# Reshaping a nanobody against ferrous iron transport protein A

The surface this nanobody covers on ferrous iron transport protein A, from Agrococcus, runs across beta strands, a short helix and the tail of the modelled chain. It offers exposed backbone for hydrogen bonding, a nonpolar stretch of leucine, proline and isoleucine, and several charged side chains.

The target, possibly one domain of the full protein: MAIMSSTQRGTAPRAAHVATRRVRDDLWRVVSASGLALGYIARVEGPGGPAFESRRLLPGGTTLLPIGRGWSLDDALACFTGP

The starting nanobody: QVQLQESGGGLVQAGGSLTLSCAVSGLTSSNTPVGWFRQAPGKEREFVAAIAWSRDSTYYTDSVKGRFTISRDNAKNTVFLQMNSLKPEDTAVYYCAAGRRKRRYVYLSEEEYAYWGQGTQVTVSS

Backbone model:
């Protein structure tokens, strides 16, 4: 089903300030200022070299949704602070 | 206000090519991430390709890599999806979508896109 105005659907928490904690060589956990886990950033191979994929933890706590890709950790982190 | 209008859909035989266009209007539209999604009959809408404000900032779902090319003409405020080597499995309504802000990254999920076109039908016959 196409939901043309559904940016408000499937909402996971977004925070004004986020930080990363490296958990493996190619994986970072993204946390809010209060320490709430928001998701992960993974370094992945892309056509132009390494990229950073942001994965948001959905409500319910067990599903990760790929939400964006950037060329740097900082670009990927920005996916968690909202549009 | 950002508005998106798709064009270029149609009926094409397998192995053929089509170019879809997404005309983007509004003060922030030429610099925002734009993505293409598609919805086949009976299936959920899925990500196809996206481009950010930089031309180096593209991403494709695995099933279209090497066959589809997304590009952007900022002077015309238009994003293109060149679809080559089309297969019947590519039959779908194709939607373009745009984010709110200039970004160097692309969005992979439809929830991140604020503005949507009405869709254009692509039908690939065998």
């Amino acid at each position: 089903m196409a939901i043309m105005s559904s940016t408000q659907r499937g909402t996971a928490p977004r925070a004004a300030h986020v930080a990363t904690r490296r958990v493996r060589d190619d994986l970072w956990r993204v946390v809010s200022a209060s320490g709430l886990a928001l998701g992960y950033i993974a370094r992945v191979e892309g056509p132009g070299g390494p990229a950073f994929e942001s994965r948001r933890l959905l409500p319910g706590g067990t599903t990760l949704l790929p939400i964006g890709r950037g060329w740097s950790l900082d670009d990927a982190l920005a996916c968690f602070t909202g549009p | 206000q950002v508005q998106l209008q798709e064009s270029g859909g149609g009926l094409v035989q397998a192995g053929g090519s089509l170019t879809l266009s997404c005309a983007v209007s509004g003060l922030t539209s030429s610099n925002t991430p734009v993505g293409w999604f598609r919805q086949a009959p009976g299936k959920e809408r899925e990500f196809v390709a996206a481009i950010a404000w930089s031309r180096d900032s593209t991403y494709y779902t695995d099933s279209v890599k090497g066959r589809f090319t997304i590009s952007r003409d900022n002077a015309k405020n238009t994003v293109f999806l060149q679809m080559n080597s089309l297969k019947p499995e590519d039959t779908a309504v194709y939607y373009c979508a745009a984010g709110r802000r200039k970004r160097r990254y692309v969005y992979l999920s439809e929830e991140e896109y604020a503005y949507w076109g009405q869709g254009t039908q692509v039908t690939v016959s065998s």

Numbering is sequential along each chain, with no antibody scheme. At the start, the binder's CDR3 loop lay along a target strand, with V106 and L108 making backbone hydrogen bonds to target R69 and I67. CDR2 rested against target R69 and W71.

No affinity measurements stand behind this account; the structures and outcomes are all predictions. A script made each candidate by substituting binder residues in the best design so far, called the baseline.

## 1. Y107R and E110D

Y107 only grazed target I67, G68 and P83, and E110 had no consistent partner. Relative to the baseline, Y107R with E110D lowered predicted affinity. No reliable bound structure emerged, so contacts could not explain the loss, and the starting design stayed.

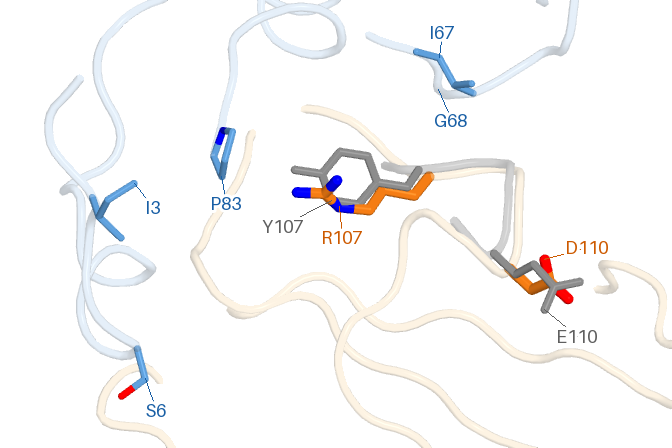
Y107R and E110D near target I67, G68 and P83, with old side chains gray, new ones orange and target residues blue. Only one of the repeated predictions is pictured each time, with dashes for its possible hydrogen bonds; the text follows the consensus of the predictions, so the two can differ.

## 2. Y105Q and S109L

Y105 lay against the target helix at D75, A78 and C79, while S109 touched target I67. The variant carrying Y105Q and S109L was predicted to bind far more strongly, and it became the baseline.

Q105 kept target D75 and C79, and L109 reached target L65 as well as I67. Nearby, R104, V106 and Y107 gained packing against target D75, R69 and C79 respectively, though L108 lost target E53 and E112 lost target I67. Leucine plausibly suited the nonpolar patch better than serine, but neither substitution was tested alone.

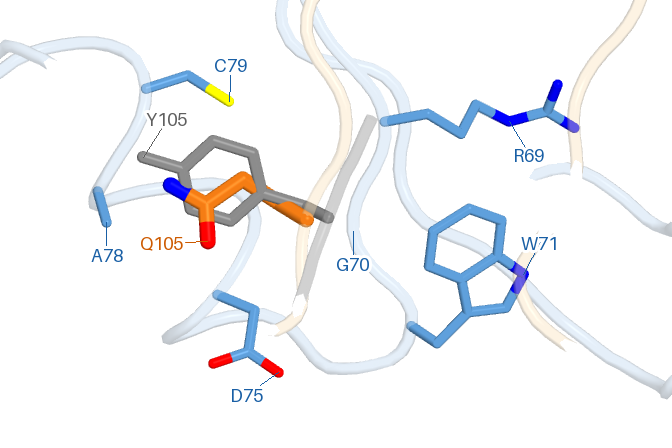
Y105Q beside target D75, A78 and C79.

## 3. Y59E, R103T and E112Q

Y59 rested on target R69, R103 hydrogen-bonded to the backbone of target P83, and E112 formed a salt bridge with target R56. Introducing Y59E, R103T and E112Q gave much looser predicted binding.

The binder shifted. E59 formed a salt bridge with target R69, T103 brushed target D75, and Q112 lay against target I67 and bonded to its backbone. Losing the aromatic ring at 59 may have cost more than the new charge pair returned, although the three effects could not be separated.

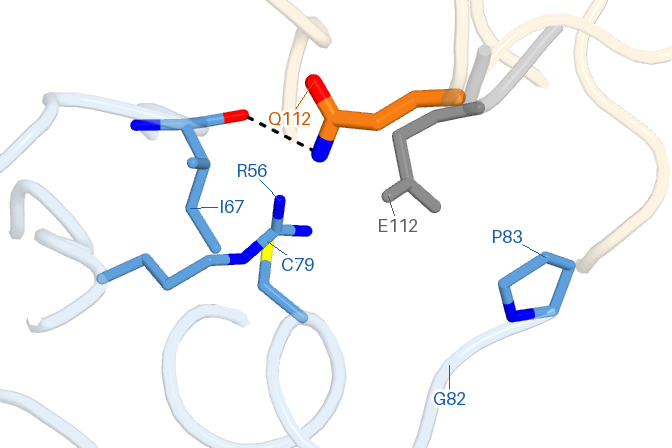
E112Q with target R56 and I67.

## 4. R104S and Q105F

R104 leaned on target D75, and Q105 on target D75 and C79. Together, R104S and Q105F compromised predicted affinity. S104 hydrogen-bonded to target D75, while F105 covered target D75, A78 and C79. These reasonable-looking contacts did not explain the decline, and candidate 2 remained the baseline.

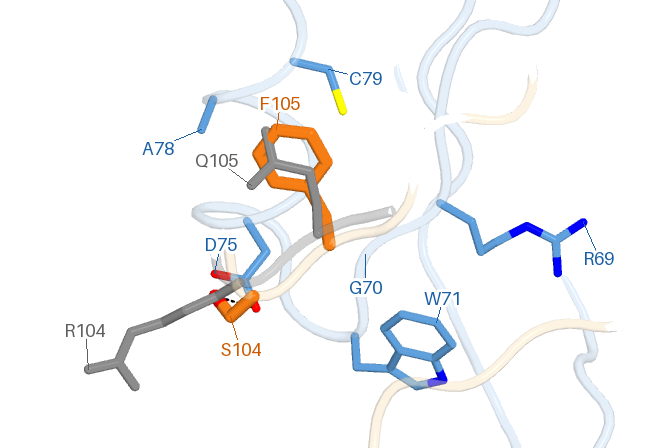
Q105F and R104S near target D75, A78 and C79, with the old binder laid onto the new pose.

## 5. Y59L, R103Q and Q105S

Y59 contacted target R69, R103 held the target's tail at P83, and Q105 met target D75 and C79. With Y59L, R103Q and Q105S, the modelled interaction was strongly disfavoured. The binder could not be placed with confidence. All three side chains became smaller, which may have loosened several parts of the interface at once.

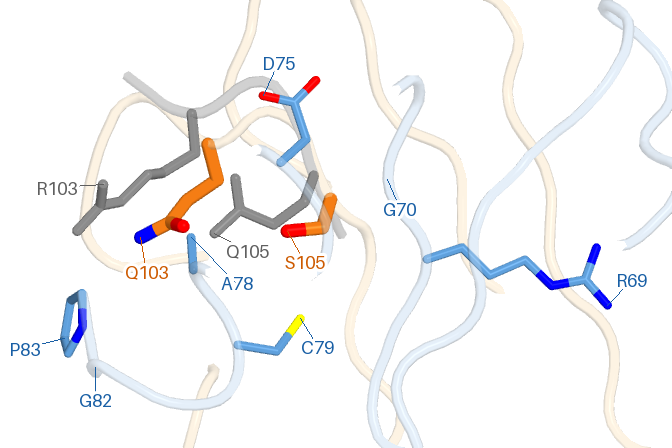
Q105S and R103Q with target D75, C79 and P83.

## 6. T58D, R104K and Y107D

T58 skimmed target W71, R104 touched target D75, and Y107 sat against target C79 and P83. The predicted consequence of T58D, R104K and Y107D was greatly weakened binding. There was no dependable pose to inspect, but a short, charged aspartate would probably be a poor replacement for the ring at 107.

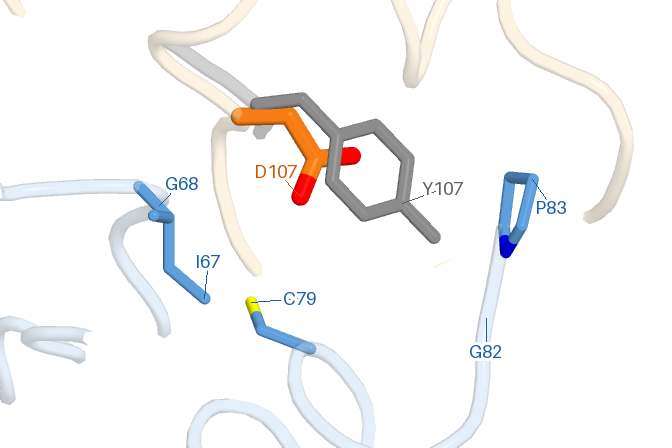
Y107D near target C79 and P83, with the variant laid onto the earlier design's pose.

## 7. T58F, V106E and Y107I

T58 lay at the edge of target W71. V106 bonded to the backbone of target R69 and nestled against target R69 and W71, while Y107 met target C79 and P83. Against the baseline, T58F, V106E and Y107I sharply lowered computed affinity.

The bound arrangement was uncertain. One possible cost was placing a charge at 106, where valine had supplied a compact nonpolar group well suited to strand geometry.

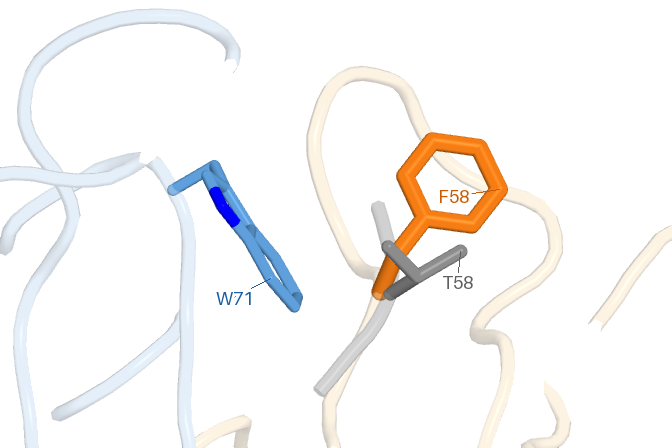
T58F beside target W71, with the variant overlaid on the earlier pose.

## 8. R103L, R104Y and V106Y

R103 bonded to target P83, R104 lay on target D75, and V106 sat against target R69 and W71. The R103L, R104Y and V106Y variant was expected to bind far less strongly than the baseline. No convincing complex formed in the model. Crowding at 106 may have contributed, though the two arginine replacements clouded the picture.

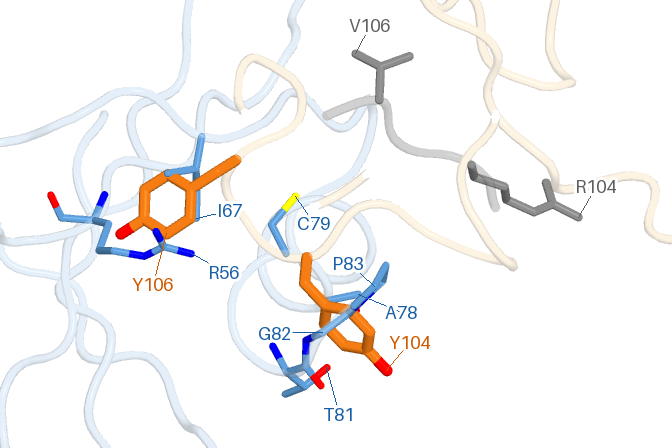
V106Y and R104Y, overlaid on the earlier pose, with target I67, C79 and P83.

## 9. L109P and E112N

L109 spanned target L65 and I67, and E112 paired with target R56. When L109P and E112N were introduced, the prediction was looser binding.

P109 retained only target I67, and N112 gave up the salt bridge for glancing contact with target G82 and P83. Binder R55 gained target W71, while L108 lost target G68. Thinner coverage of the target strand was a plausible cause, and proline also restricts the backbone right beside the strand-pairing L108.

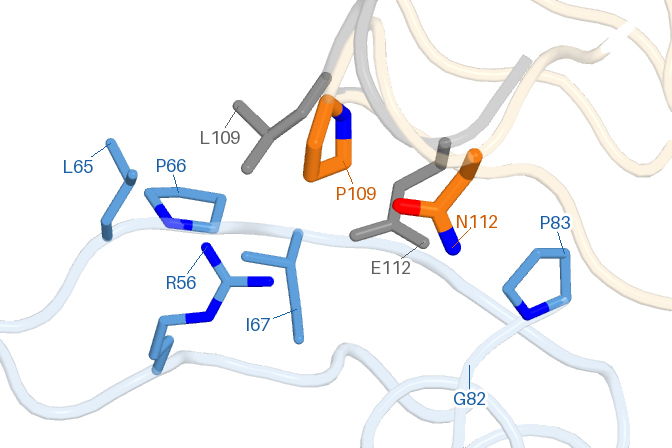
L109P and E112N with target R56, L65 and I67.

## 10. R103I and L108S

R103 reached the backbone of target P83. L108 covered target P66, I67 and G68 and paired with the I67 backbone. R103I with L108S severely compromised predicted affinity, leaving no trustworthy pose. Serine can make the same backbone bond as leucine, so the missing nonpolar bulk at 108 may have been part of the problem.

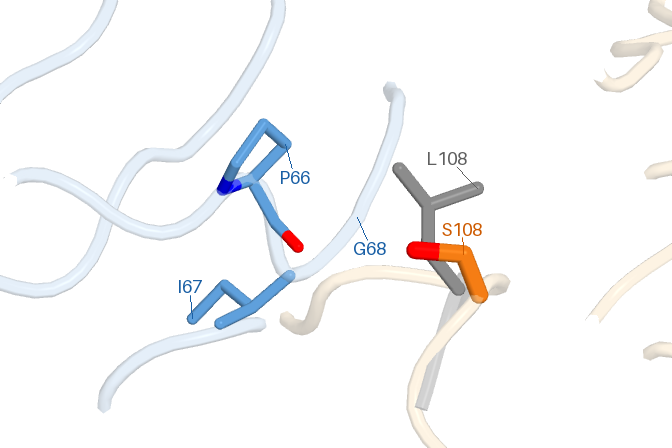
L108S against target P66, I67 and G68, with the variant placed on the earlier pose.

## 11. S57D and R101P

S57 touched target W71, and R101 only just reached target P83. Under S57D and R101P, interaction with the target was predicted to be heavily disfavoured. The binder's position was unresolved. A charge beside the tryptophan or a proline constraining CDR3 could each have been responsible.

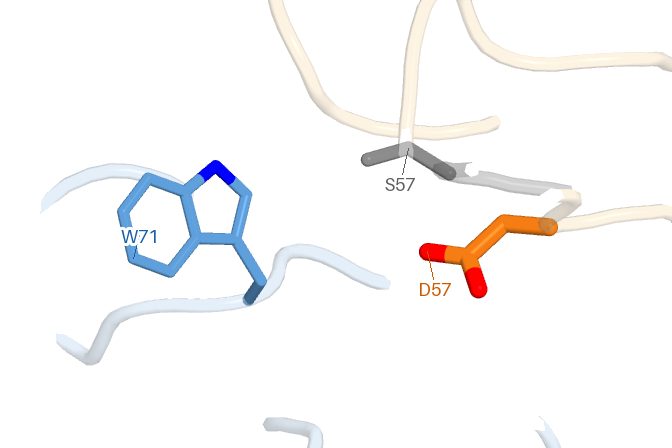
S57D next to target W71.

## 12. S57D and Y59M

In CDR2, S57 and Y59 rested on target W71 and R69 respectively. The computed consequence of S57D and Y59M was much weaker binding, again without a credible pose. This second loss with S57D cast suspicion on aspartate there, but methionine also removed a flat ring of the kind that packs well against arginine.

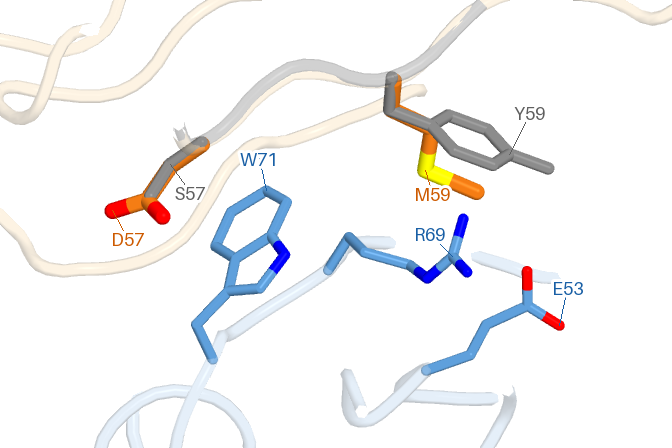
Y59M and S57D near target R69 and W71, superposed on the earlier pose.

## 13. V106M and L109Q

V106 packed against target R69 and W71, and L109 against target L65 and I67. Compared with the baseline, V106M and L109Q lowered predicted affinity by a wide margin.

In a shifted pose, M106 kept its backbone bond to target R69, but its packing moved to target P50. Q109 kept leucine's partners and bonded to the backbone of target P66. S57 gained a hydrogen bond to target W71, and Q105 lost target D75. The added bonds apparently did not offset the loss of valine's fit, a polar group on a nonpolar patch, or both.

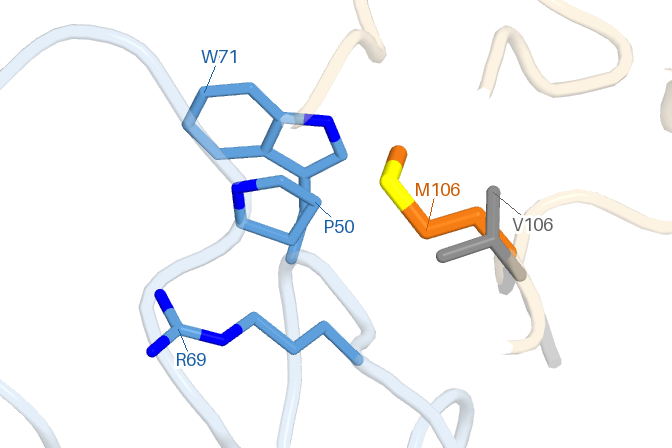
V106M with target P50, R69 and W71.

## 14. T58V, V106F and L108W

T58 made marginal contact with target W71, while V106 and L108 paired with the target strand at R69 and I67. The variant with T58V, V106F and L108W was modelled as binding far less strongly, so candidate 2 still stood. No clear pose emerged; two large aromatic groups may have kept the backbones from approaching closely enough to pair.

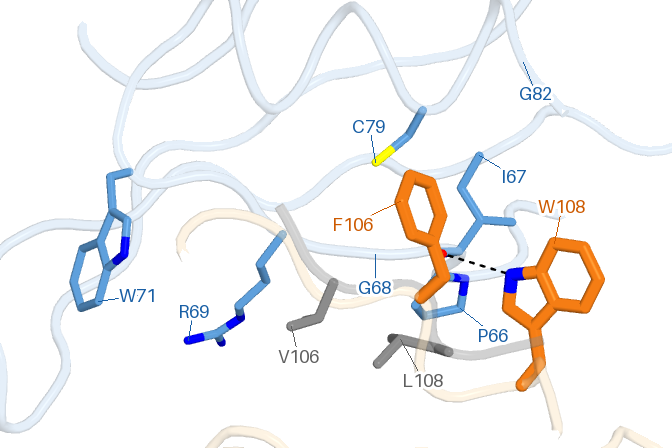
V106F and L108W with target P66, I67, R69 and W71.

## 15. Q105F and E112Q

Q105 lay on target D75 and C79, and E112 held its salt bridge to target R56. Introducing Q105F and E112Q produced tighter predicted binding, and both were carried forward.

F105 packed against target A78 and C79. Q112 traded the salt bridge for packing on target I67 and a hydrogen bond to its backbone. Y59 gained a hydrogen bond to target R69, while Y107 lost target C79. The phenyl ring probably suited the helix's nonpolar face, and glutamine can donate a hydrogen bond where glutamate cannot. Each substitution had appeared in a losing candidate, so the accompanying changes mattered.

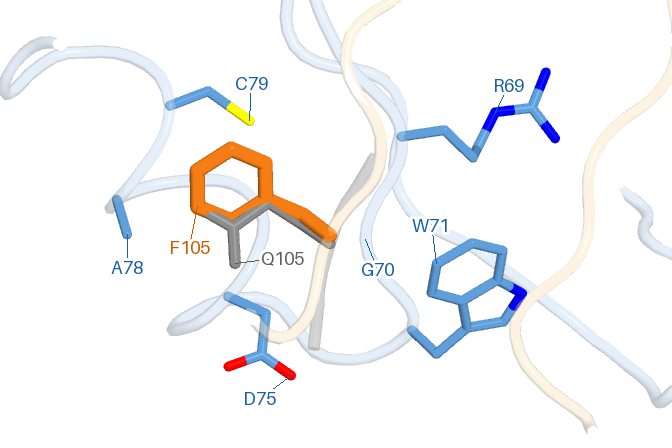
Q105F beside target D75, A78 and C79.

## 16. R103T, F105Y and L109S

In the new baseline, R103 bonded to the backbone of target G82 and P83, F105 covered target A78 and C79, and L109 covered target L65 and I67. R103T, F105Y and L109S badly compromised computed affinity.

T103 had no lasting contact, and Y105 added target D75. S109 made a backbone bond with target I67 but lost target L65. R101 bonded to target G82 and E111 paired with target R56, while Q112 let go of target I67. Restoring the more polar starting residues at 105 and 109 may have undermined the nonpolar packing.

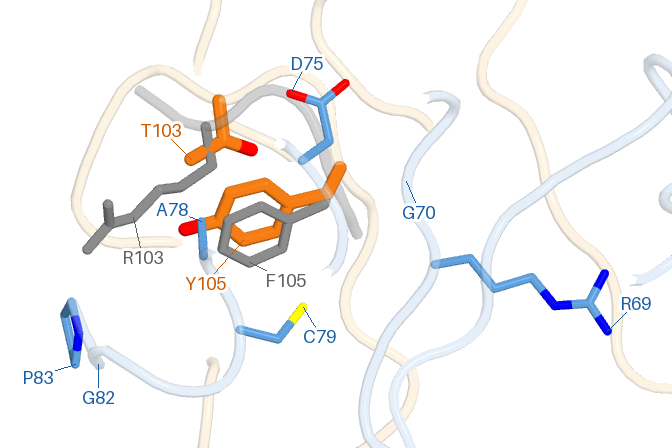
F105Y and R103T with target D75, C79, G82 and P83.

## 17. S57W and Y107F

S57 sat against target W71, and Y107 against target P83. With S57W and Y107F, the predicted interaction was strongly disfavoured, and the complex was poorly defined. Tryptophan may have been too large for position 57, though a role for the lost hydroxyl at 107 could not be excluded.

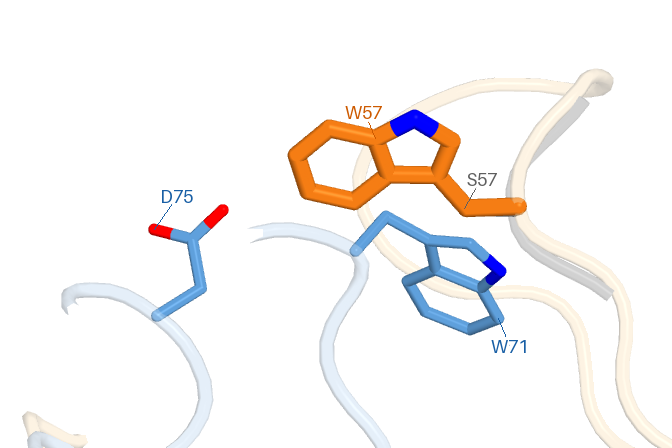
S57W near target W71 and D75, with the variant laid onto the earlier pose.

## 18. R103T, R104S and L109A

R103 held the backbone of target G82 and P83, R104 leaned on target D75, and L109 touched target L65 and I67. The predicted consequence of R103T, R104S and L109A was strengthened binding, making this the new baseline.

The pose shifted. T103 only brushed target D75, but S104 hydrogen-bonded to it through both backbone and side chain and packed against target W71. A109 still reached target L65 and I67. F105 left target A78 and gained target F52, G68 and R69, while S57 lost target W71 and Y59 lost its hydrogen bond to target R69. The smaller side chains may together have let CDR3 seat its phenylalanine between strand and helix.

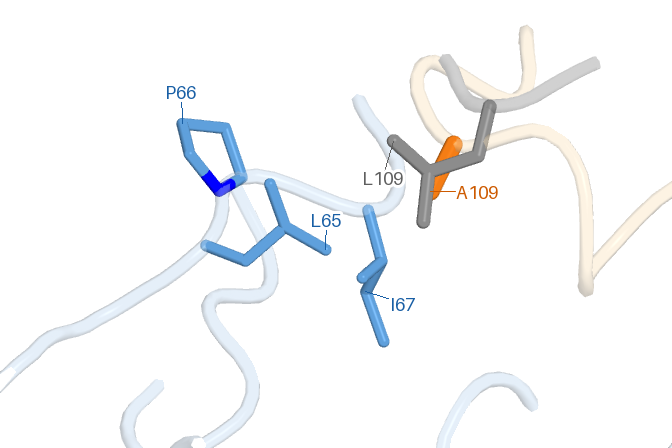
L109A beside target L65, P66 and I67.

## What this target wants from a binder

Candidate 18 was the best design overall, predicted to bind far better than the start. It carried R103T, R104S, Y105F, S109A and E112Q relative to the starting nanobody.

Its sequence: QVQLQESGGGLVQAGGSLTLSCAVSGLTSSNTPVGWFRQAPGKEREFVAAIAWSRDSTYYTDSVKGRFTISRDNAKNTVFLQMNSLKPEDTAVYYCAAGRRKTSFVYLAEEQYAYWGQGTQVTVSS

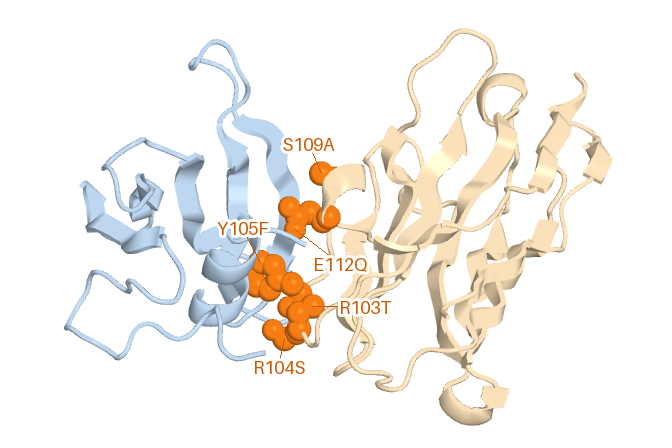
The whole final complex, with the target pale blue, the binder pale orange and side chains that differ from the start as orange spheres.

The predictions favour a CDR3 that pairs with the target's backbone at I67 and R69, using aliphatic side chains such as V106 and L108. They favour phenylalanine at 105, between the target's strands and helix, and a nonpolar leucine or alanine at 109 over target L65 and I67. A small hydrogen-bonding residue at 104 suited target D75, and glutamine at 112 suited target I67, but each only in some combinations.

Around that core, the final model had Y59 on target R69, Y107 on target C79, R101 hydrogen-bonding to the target's helix end and tail, and E111 paired with target R56.

The predictions argue against larger or charged residues at 106, serine or tryptophan at 108, polar residues or proline at 109, aspartate or tryptophan at 57, and replacing the tyrosines at 59 and 107. Every candidate combined substitutions, so these preferences remain inferences. New hydrogen bonds and salt bridges also appeared in losing candidates, which suggests judging them alongside the packing they displace.